Designing a nanobody against a DUF5615 family PIN-like protein

A glutamate projects from a strand of our target, a DUF5615 family PIN-like protein from Cyclobacteriaceae, placing a negative charge beside a patch of hydrophobic side chains.

Target sequence: MIIFDENIEQRLVSKIENEGFEFVSIKGNYQGLSDKEIIHLAKEMQATIITEDKDFGELFFAHGLKNCSVIFLRYSRNEFEEVFNNLLSVLNNVLNKESLQFITIRAKSIRIKKI

Starting nanobody: DVQLVESGGGLVQAGGSLRVSCAASGRTSSINLMGWFRQAPGKEREFVAAITLRSGYTYYADSVKGRFTISRDSAKNTVYLQMNSLKPEDTAVYYCAAARKIPLGQVISESRVDYWGQGTQVTVSS

Predicted structure:
Amino acid sequence: MIIFDENIEQRLVSKIENEGFEFVSIKGNYQGLSDKEIIHLAKEMQATIITEDKDFGELFFAHGLKNCSVIFLRYSRNEFEEVFNNLLSVLNNVLNKESLQFITIRAKSIRIKKI
Amino acid sequence: DVQLVESGGGLVQAGGSLRVSCAASGRTSSINLMGWFRQAPGKEREFVAAITLRSGYTYYADSVKGRFTISRDSAKNTVYLQMNSLKPEDTAVYYCAAARKIPLGQVISESRVDYWGQGTQVTVSS
């Protein structure tokens, strides 16, 4: 299960939907949830959070909220296809693993940290 | 393009148990959530329970929590509702429901349902 943070562009969400992944999107329907509330729900639902929010990463590590896997996206909008392909290449692995991971995805790199 | 077929309804005495099932067929790859609504005579249709098809996360209405259990058989695209400790108030037509989008929270609105079954009658006698 995937949770898309509010800032994830709709084009990416639509492409992941077309690949057949289960997801929840925060945008539009659940605005006002704190990052702590999102992490709590992700743990409860056994979901991986996809976010671009730098402050989310800081909250997650600095405050010990390491209760779910996270995919952190860092890209410019002209890098969309490269980032989508990188995201798709890791999704099945992260969603099926019991160990929690923090994954940073850029257009030209994927960094995986076990947490 | 998705068809939902319920089975397993019937008549049961209060305090008894009943299991209903729903099989999905057609273009099922697009659905991510399956579950049950029910409608008693003269009342609005209400949410009962739902399950996410790939991860197995469950939703329950407060009125059935602890008495009803939803489960899935992902190999058969089938969901089951085990109804225990049945009360006369549980008497209703039970509709299978399927959706493409998974909601946050425990209350699922009819407006989120993309496909409906024909319904199966459950009658609980006192």
């Amino acid at each position: 299960m995937i949770i898309f943070d509010e800032n994830i562009e709709q084009r990416l969400v639509s492409k992941i939907e077309n690949e057949g992944f289960e997801f929840v999107s925060i945008k539009g329907n659940y605005q006002g949830l704190s990052d702590k509330e999102i992490i709590h729900l992700a743990k409860e639902m056994q979901a991986t959070i996809i976010t671009e929010d730098k402050d989310f990463g800081e909250l997650f590590f600095a405050h010990g909220l390491k209760n779910c896997s996270v995919i952190f996206l860092r890209y410019s909008r002209n890098e969309f296809e490269e980032v989508f392909n990188n995201l798709l290449s890791v999704l099945n692995n992260v969603l099926n693993k019991e160990s929690l991971q923090f994954i940073t995805i850029r257009a030209k790199s994927i960094r995986i940290k076990k947490i | 393009d998705v068809q939902l077929v319920e089975s397993g309804g019937g008549l049961v005495q209060a305090g008894g148990s009943l299991r209903v099932s729903c099989a999905a067929s057609g273009r099922t790859s697009s659905i991510n959530l399956m579950g049950w609504f029910r409608q008693a005579p003269g009342k609005e249709r209400e949410f009962v329970a739902a399950i996410t098809l790939r991860s197995g996360y469950t939703y329950y209405a407060d009125s059935v929590k602890g008495r009803f259990t939803i489960s899935r058989d992902s190999a058969k695209n089938t969901v089951y509702l085990q109804m225990n400790s049945l009360k006369p108030e549980d008497t209703a037509v039970y509709y299978c429901a399927a959706a493409r989008k998974i909601p946050l929270g425990q209350v699922i609105s009819e407006s989120r349902v993309d496909y409906w079954g024909q319904g199966t009658q459950v009658t609980v006698s006192s």

Every structure and outcome here is a computed prediction, and none has been checked by experiment. Numbering runs sequentially along each chain, without an antibody scheme, and all changes are to the binder.

At the start, the binder's CDR2 loop hydrogen-bonds to that glutamate, target E22, through R54 and S55. In CDR3, I102 and L104 lie on the hydrophobic patch, and R112 hydrogen-bonds to target Y30. Each variant is built on the best design so far, the baseline, and compared with it.

What happens with S to I at position 55, Y to R at position 57 and I to H at position 102? The serine hydrogen-bonds to target E22, the tyrosine rests on target E44 and M45, and the isoleucine covers target M1, E22 and V24.

Result: Predicted affinity falls, and no reliable bound arrangement emerges. Removing a hydroxyl near the glutamate while making the packing residues more polar may mismatch both surfaces.

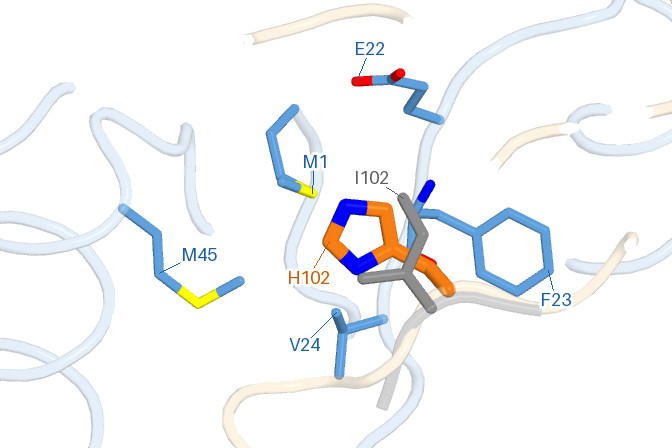
I to H at position 102, overlaid on the earlier pose, with the old side chain gray, the new one orange and target residues including M1, E22 and V24 blue. These views use one predicted model apiece and draw its polar contacts as dashes; the discussion ignores those that don't recur across predictions.

What about S to Q at position 55, the same partner of target E22, with V to T at position 107, a CDR3 residue without lasting target contact?

Result: A large predicted gain makes this the baseline. Q55 lies against target F21 and E22 and hydrogen-bonds to the E22 backbone. Binder T52, Y57 and Q106 gain contacts with target E22, M1 and E44, respectively. T107 stays uninvolved, so glutamine's longer reach is a plausible cause, though the changes are not separated.

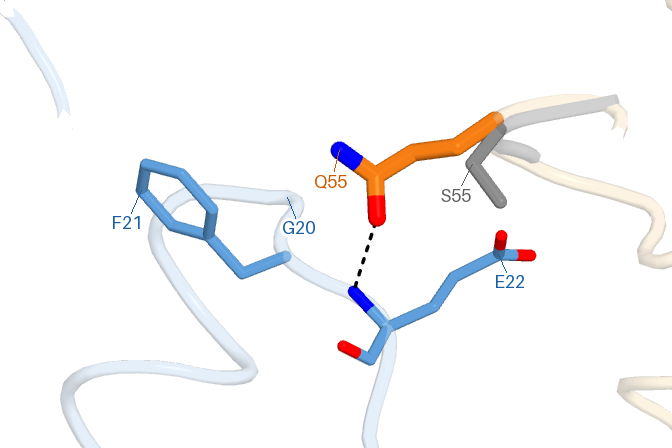
S to Q at position 55 beside target G20, F21 and E22, with the old binder overlaid on the new pose.

How do Y to F at positions 57 and 59 and I to V at position 102 fare? Y57 now contacts target M1 and hydrogen-bonds to its backbone, Y59 grazes target M1 and M45, and I102 retains its patch.

Result: Computed binding goes down sharply, leaving no dependable pose. The changes remove only hydroxyls and a methyl group, which suggests a closely fitted interface.

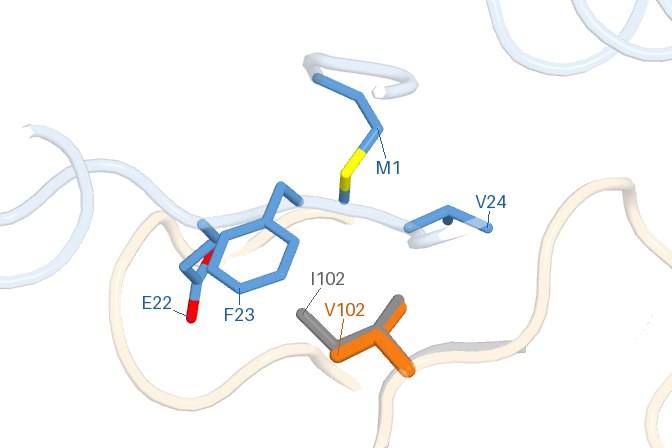
I to V at position 102, overlaid on the earlier pose near target M1, E22 and V24.

What follows from L to F at position 53 and Y to E at position 59, both in CDR2? The leucine's backbone bonds to target E22, while the tyrosine lies at the interface's edge.

Result: This is expected to be a much weaker binder, and its placement is uncertain. An added negative charge may suit this acidic site poorly.

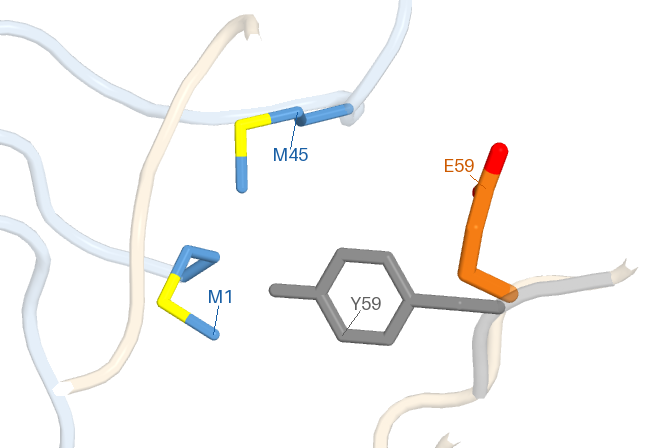
Y to E at position 59, overlaid on the earlier pose near target M1 and M45.

Where do Y to S at position 57 and I to R at position 102 lead? Both original residues lean on target M1.

Result: The predicted loss is large, with no convincing complex. Serine gives up the ring's packing surface, and arginine probably brings charge into a largely nonpolar spot.

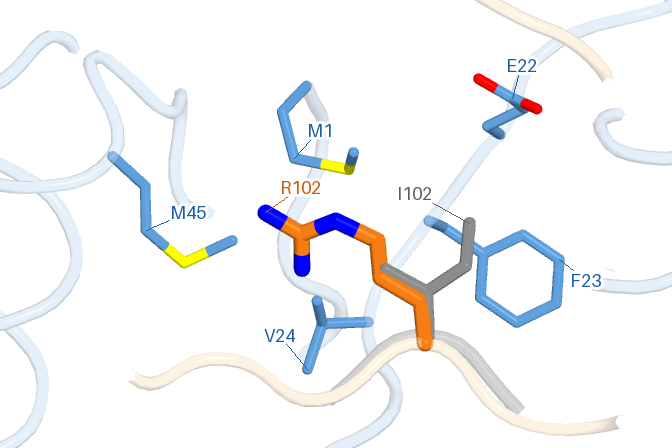
I to R at position 102, overlaid on the earlier pose near target M1, E22 and V24.

And R to K at position 54 with I to F at position 102? The arginine forms a salt bridge with target E17 and contacts E22, while the isoleucine spans target M1, E22 and V24.

Result: Predicted affinity falls steeply, and the pose is unresolved. Charge and hydrophobic character are preserved, so side-chain shape may matter at either position.

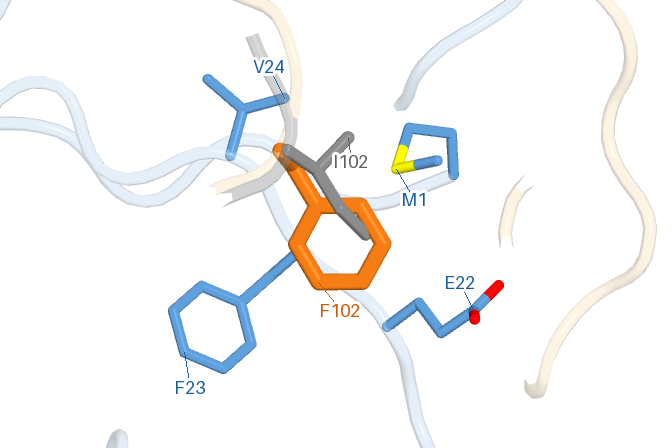
I to F at position 102, overlaid on the earlier pose near target M1, E22 and V24.

What would you expect from Q to R at position 55 and Q to V at position 106? The first glutamine lies along target F21 and E22. The second, in CDR3, touches target E44 and bonds to its backbone.

Result: The pair is predicted to be very damaging, with no trustworthy pose. Arginine may fit the strand less well than glutamine, and valine cannot form side-chain hydrogen bonds.

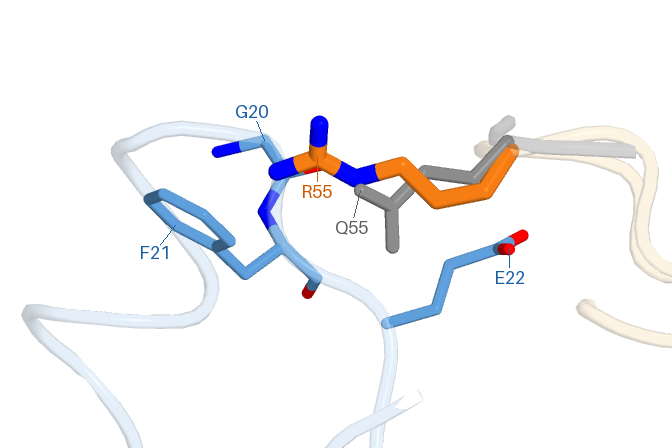
Q to R at position 55, overlaid on the earlier pose near target G20, F21 and E22.

How about Y to N at position 57 with G to A at position 105? The tyrosine sits on target M1, and the CDR3 glycine skims target L41 and M45.

Result: Computed binding drops a long way, and no clear pose remains. Asparagine offers less packing surface, while alanine might crowd or restrict the loop.

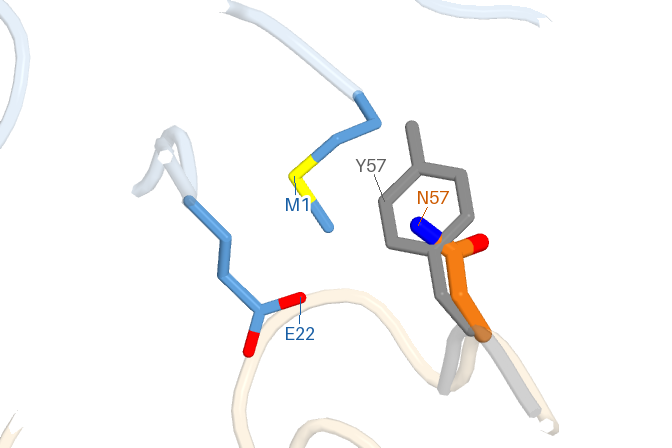
Y to N at position 57, overlaid on the earlier pose near target M1 and E22.

What comes of N to K at position 32 and Q to T at position 106? The asparagine, in CDR1, only brushes target E22, and the glutamine engages target E44.

Result: Predicted affinity rises, and both changes enter the baseline. K32 forms a salt bridge with target E17, while T106 still touches target E44 without the hydrogen bond. Binder R54 and I102 add packing against target G20 and F23, respectively. The new charge pair plausibly contributes.

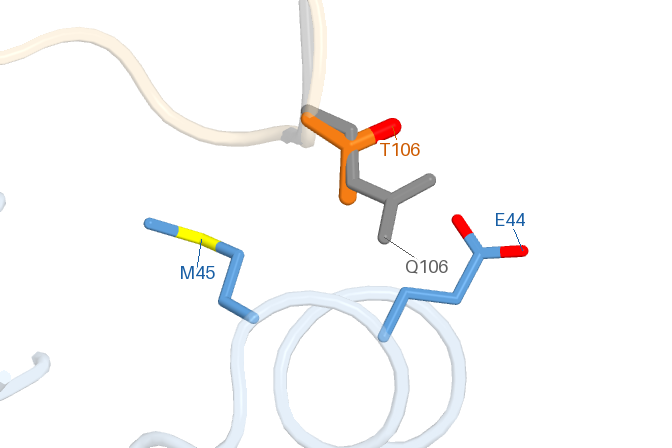
Q to T at position 106, with target E44 and M45.

What if we combine R to L at position 54, G to M at position 105 and R to N at position 112? R54 contacts target G20 and E22, and G105 skims target L41 and M45. R112 now bonds to the target N29 backbone and rests against Y30.

Result: There is a large predicted loss. L54 keeps contact with target E22 and M105 reaches target E44 and M45, but N112 disengages. Binder L53 and K101 also lose hydrogen bonds. The added packing apparently cannot repay these losses.

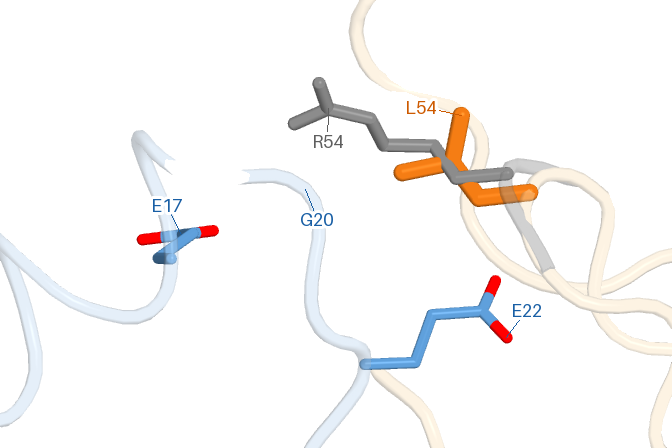
R to L at position 54, with target E17, G20 and E22.

How does the binder respond to T to Y at position 52, Y to H at position 57 and P to Q at position 103? The threonine hydrogen-bonds to target E22, the tyrosine contacts target M1 and M45, and the proline grazes target V24, Y30 and M45.

Result: A far weaker binder is expected, without a credible pose. A bulky ring at position 52 might crowd the glutamate, but any of the changes could be responsible.

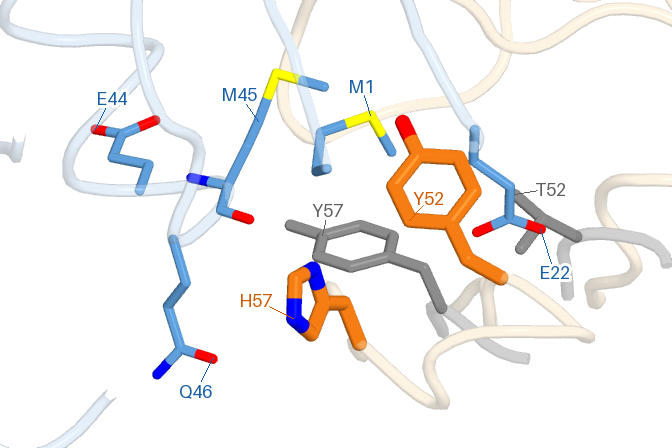
Y to H at position 57 and T to Y at position 52, with target M1, E22 and M45.

What about I to W at position 102, L to M at position 104 and R to I at position 112, all in CDR3? I102 covers target M1 and E22 through V24. L104 nestles among target I3, V24, Y30 and L41, and R112 meets target N29 and Y30.

Result: Computed binding goes down heavily, and the new contacts cannot be assigned. Hydrophobicity alone seems insufficient, and tryptophan may be too large.

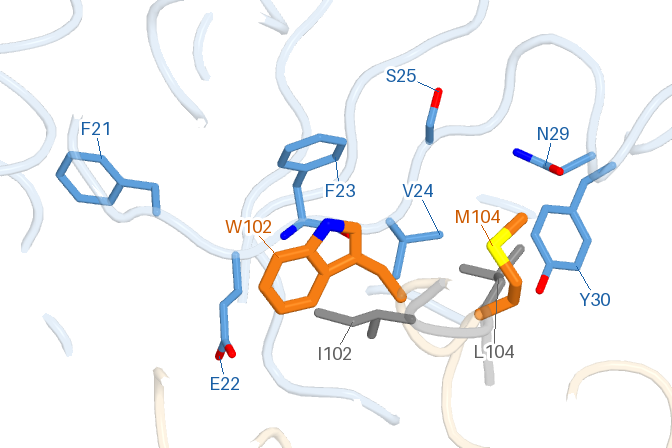
I to W at position 102 and L to M at position 104, overlaid on the earlier pose near target E22, V24 and Y30.

Where do P to L at position 103 and L to F at position 104 take us? The proline has only glancing contacts, whereas the leucine occupies the hydrophobic patch.

Result: Predicted affinity falls markedly. L103 touches target N29. F104 keeps its backbone bond to target Y30 but packs against E44 and M45 instead of the leucine's partners. The ring may fit poorly, or losing proline may reshape the loop.

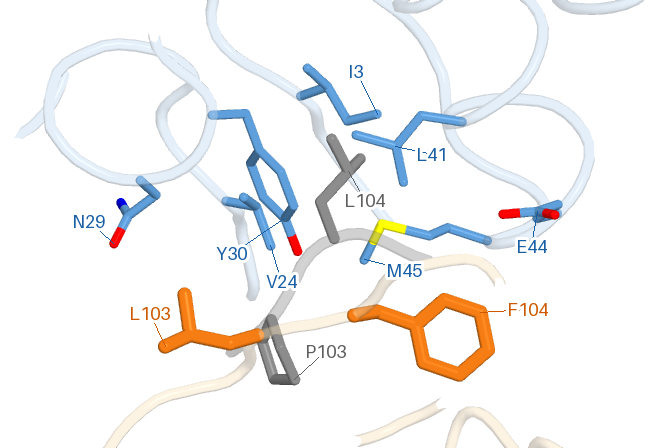
L to F at position 104 and P to L at position 103, with target V24, N29, Y30, E44 and M45.

What do L to Y at position 53 and G to H at position 56 do? The leucine bonds to target E22 through its backbone, and the glycine hardly reaches that residue.

Result: The changes are predicted to be tolerated, with binding about level, so the baseline stays. Y53 keeps the backbone bond, and H56 adds packing and hydrogen bonds to target E22. The contacts do not explain why no gain follows.

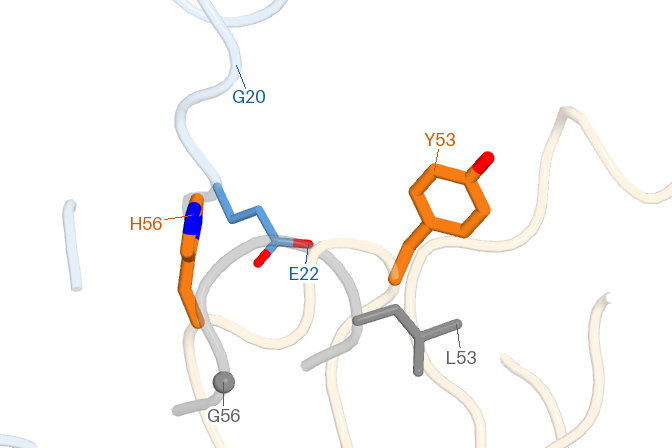
G to H at position 56 and L to Y at position 53, with target G20 and E22.

And L to R at position 53, Y to R at position 59 and A to L at position 99? L53 has its backbone bond to target E22, Y59 brushes target M45, and A99 in CDR3 has no persistent contact.

Result: This is expected to be a stronger binder, and it becomes the baseline. R53 keeps the backbone bond, R59 remains peripheral and L99 makes no lasting contact, while binder L104 adds target I26. Direct contacts explain little, though extra positive charge may complement the acidic site.

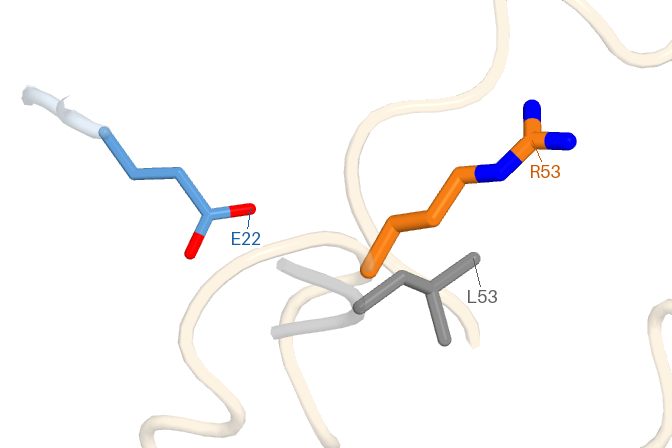
L to R at position 53, with target E22.

How do K to S at position 32 and T to A at position 52 fare? The lysine pairs with target E17, and the threonine hydrogen-bonds to target E22.

Result: The predicted loss is severe. Both shorter residues merely graze target E22, so the missing salt bridge and hydroxyl are likely causes, in unknown proportion.

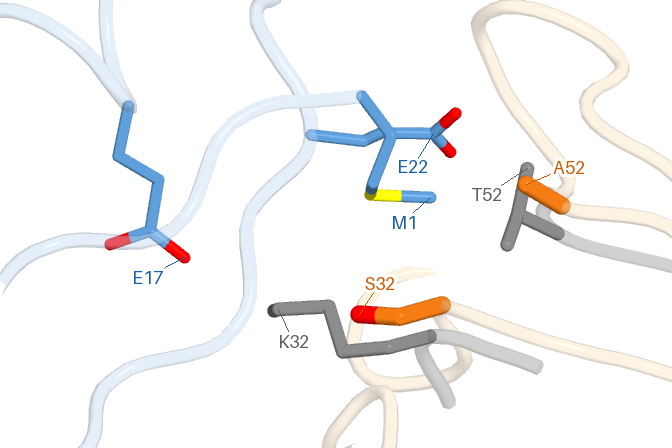
T to A at position 52 and K to S at position 32, with target M1, E17 and E22.

What happens with R to F at position 54 and R to A at position 112? R54 contacts target E22 and bonds to the target E17 backbone, while R112 holds target N29 and Y30.

Result: Computed binding goes down greatly. F54 retains target E22 but loses E17, A112 makes no stable contact, and binder L104 slips off target I3. As in the earlier replacement of both arginines, lost reach and positive charge may be the cost.

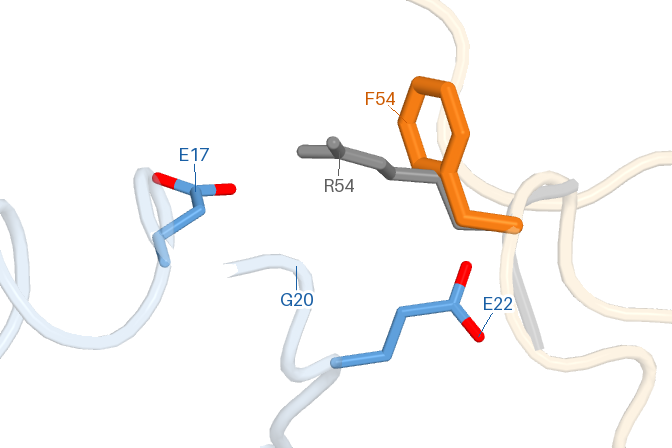
R to F at position 54, with target E17, G20 and E22.

The best design overall carries K32, R53, Q55, R59, L99, T106 and T107. It is predicted to bind far more strongly than the starting nanobody, with a confidently modelled interface.

Final sequence: DVQLVESGGGLVQAGGSLRVSCAASGRTSSIKLMGWFRQAPGKEREFVAAITRRQGYTRYADSVKGRFTISRDSAKNTVYLQMNSLKPEDTAVYYCAALRKIPLGTTISESRVDYWGQGTQVTVSS

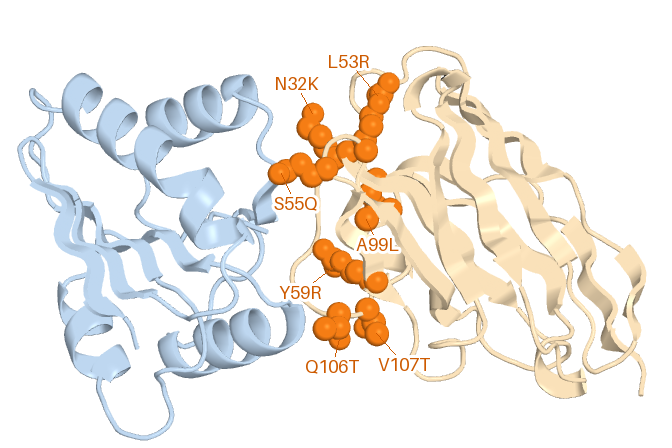
The final complex, with the target pale blue, the binder pale orange and side chains that differ from the start as orange spheres.

So what does this target want? The predictions favor a CDR2 that surrounds target E22 with hydrogen bonds, using a small hydroxyl side chain at 52, glutamine at 55 and the backbone of 53 through 55. They favor tyrosine at 57 against target M1, and branched aliphatic residues on the patch around target V24: isoleucine at 102 and leucine at 104. Long, positive side chains suit the edges, with binder K32 and R54 near target E17, and binder R112 at target N29 and Y30.

Position 53 accepts varied side chains, and threonine serves at 106. The predictions discourage resizing or adding polarity to the hydrophobic anchors, replacing binder Y57, putting an acid at 59 or stripping away the positive residues. Because every variant combines changes, these preferences for single positions remain inferences.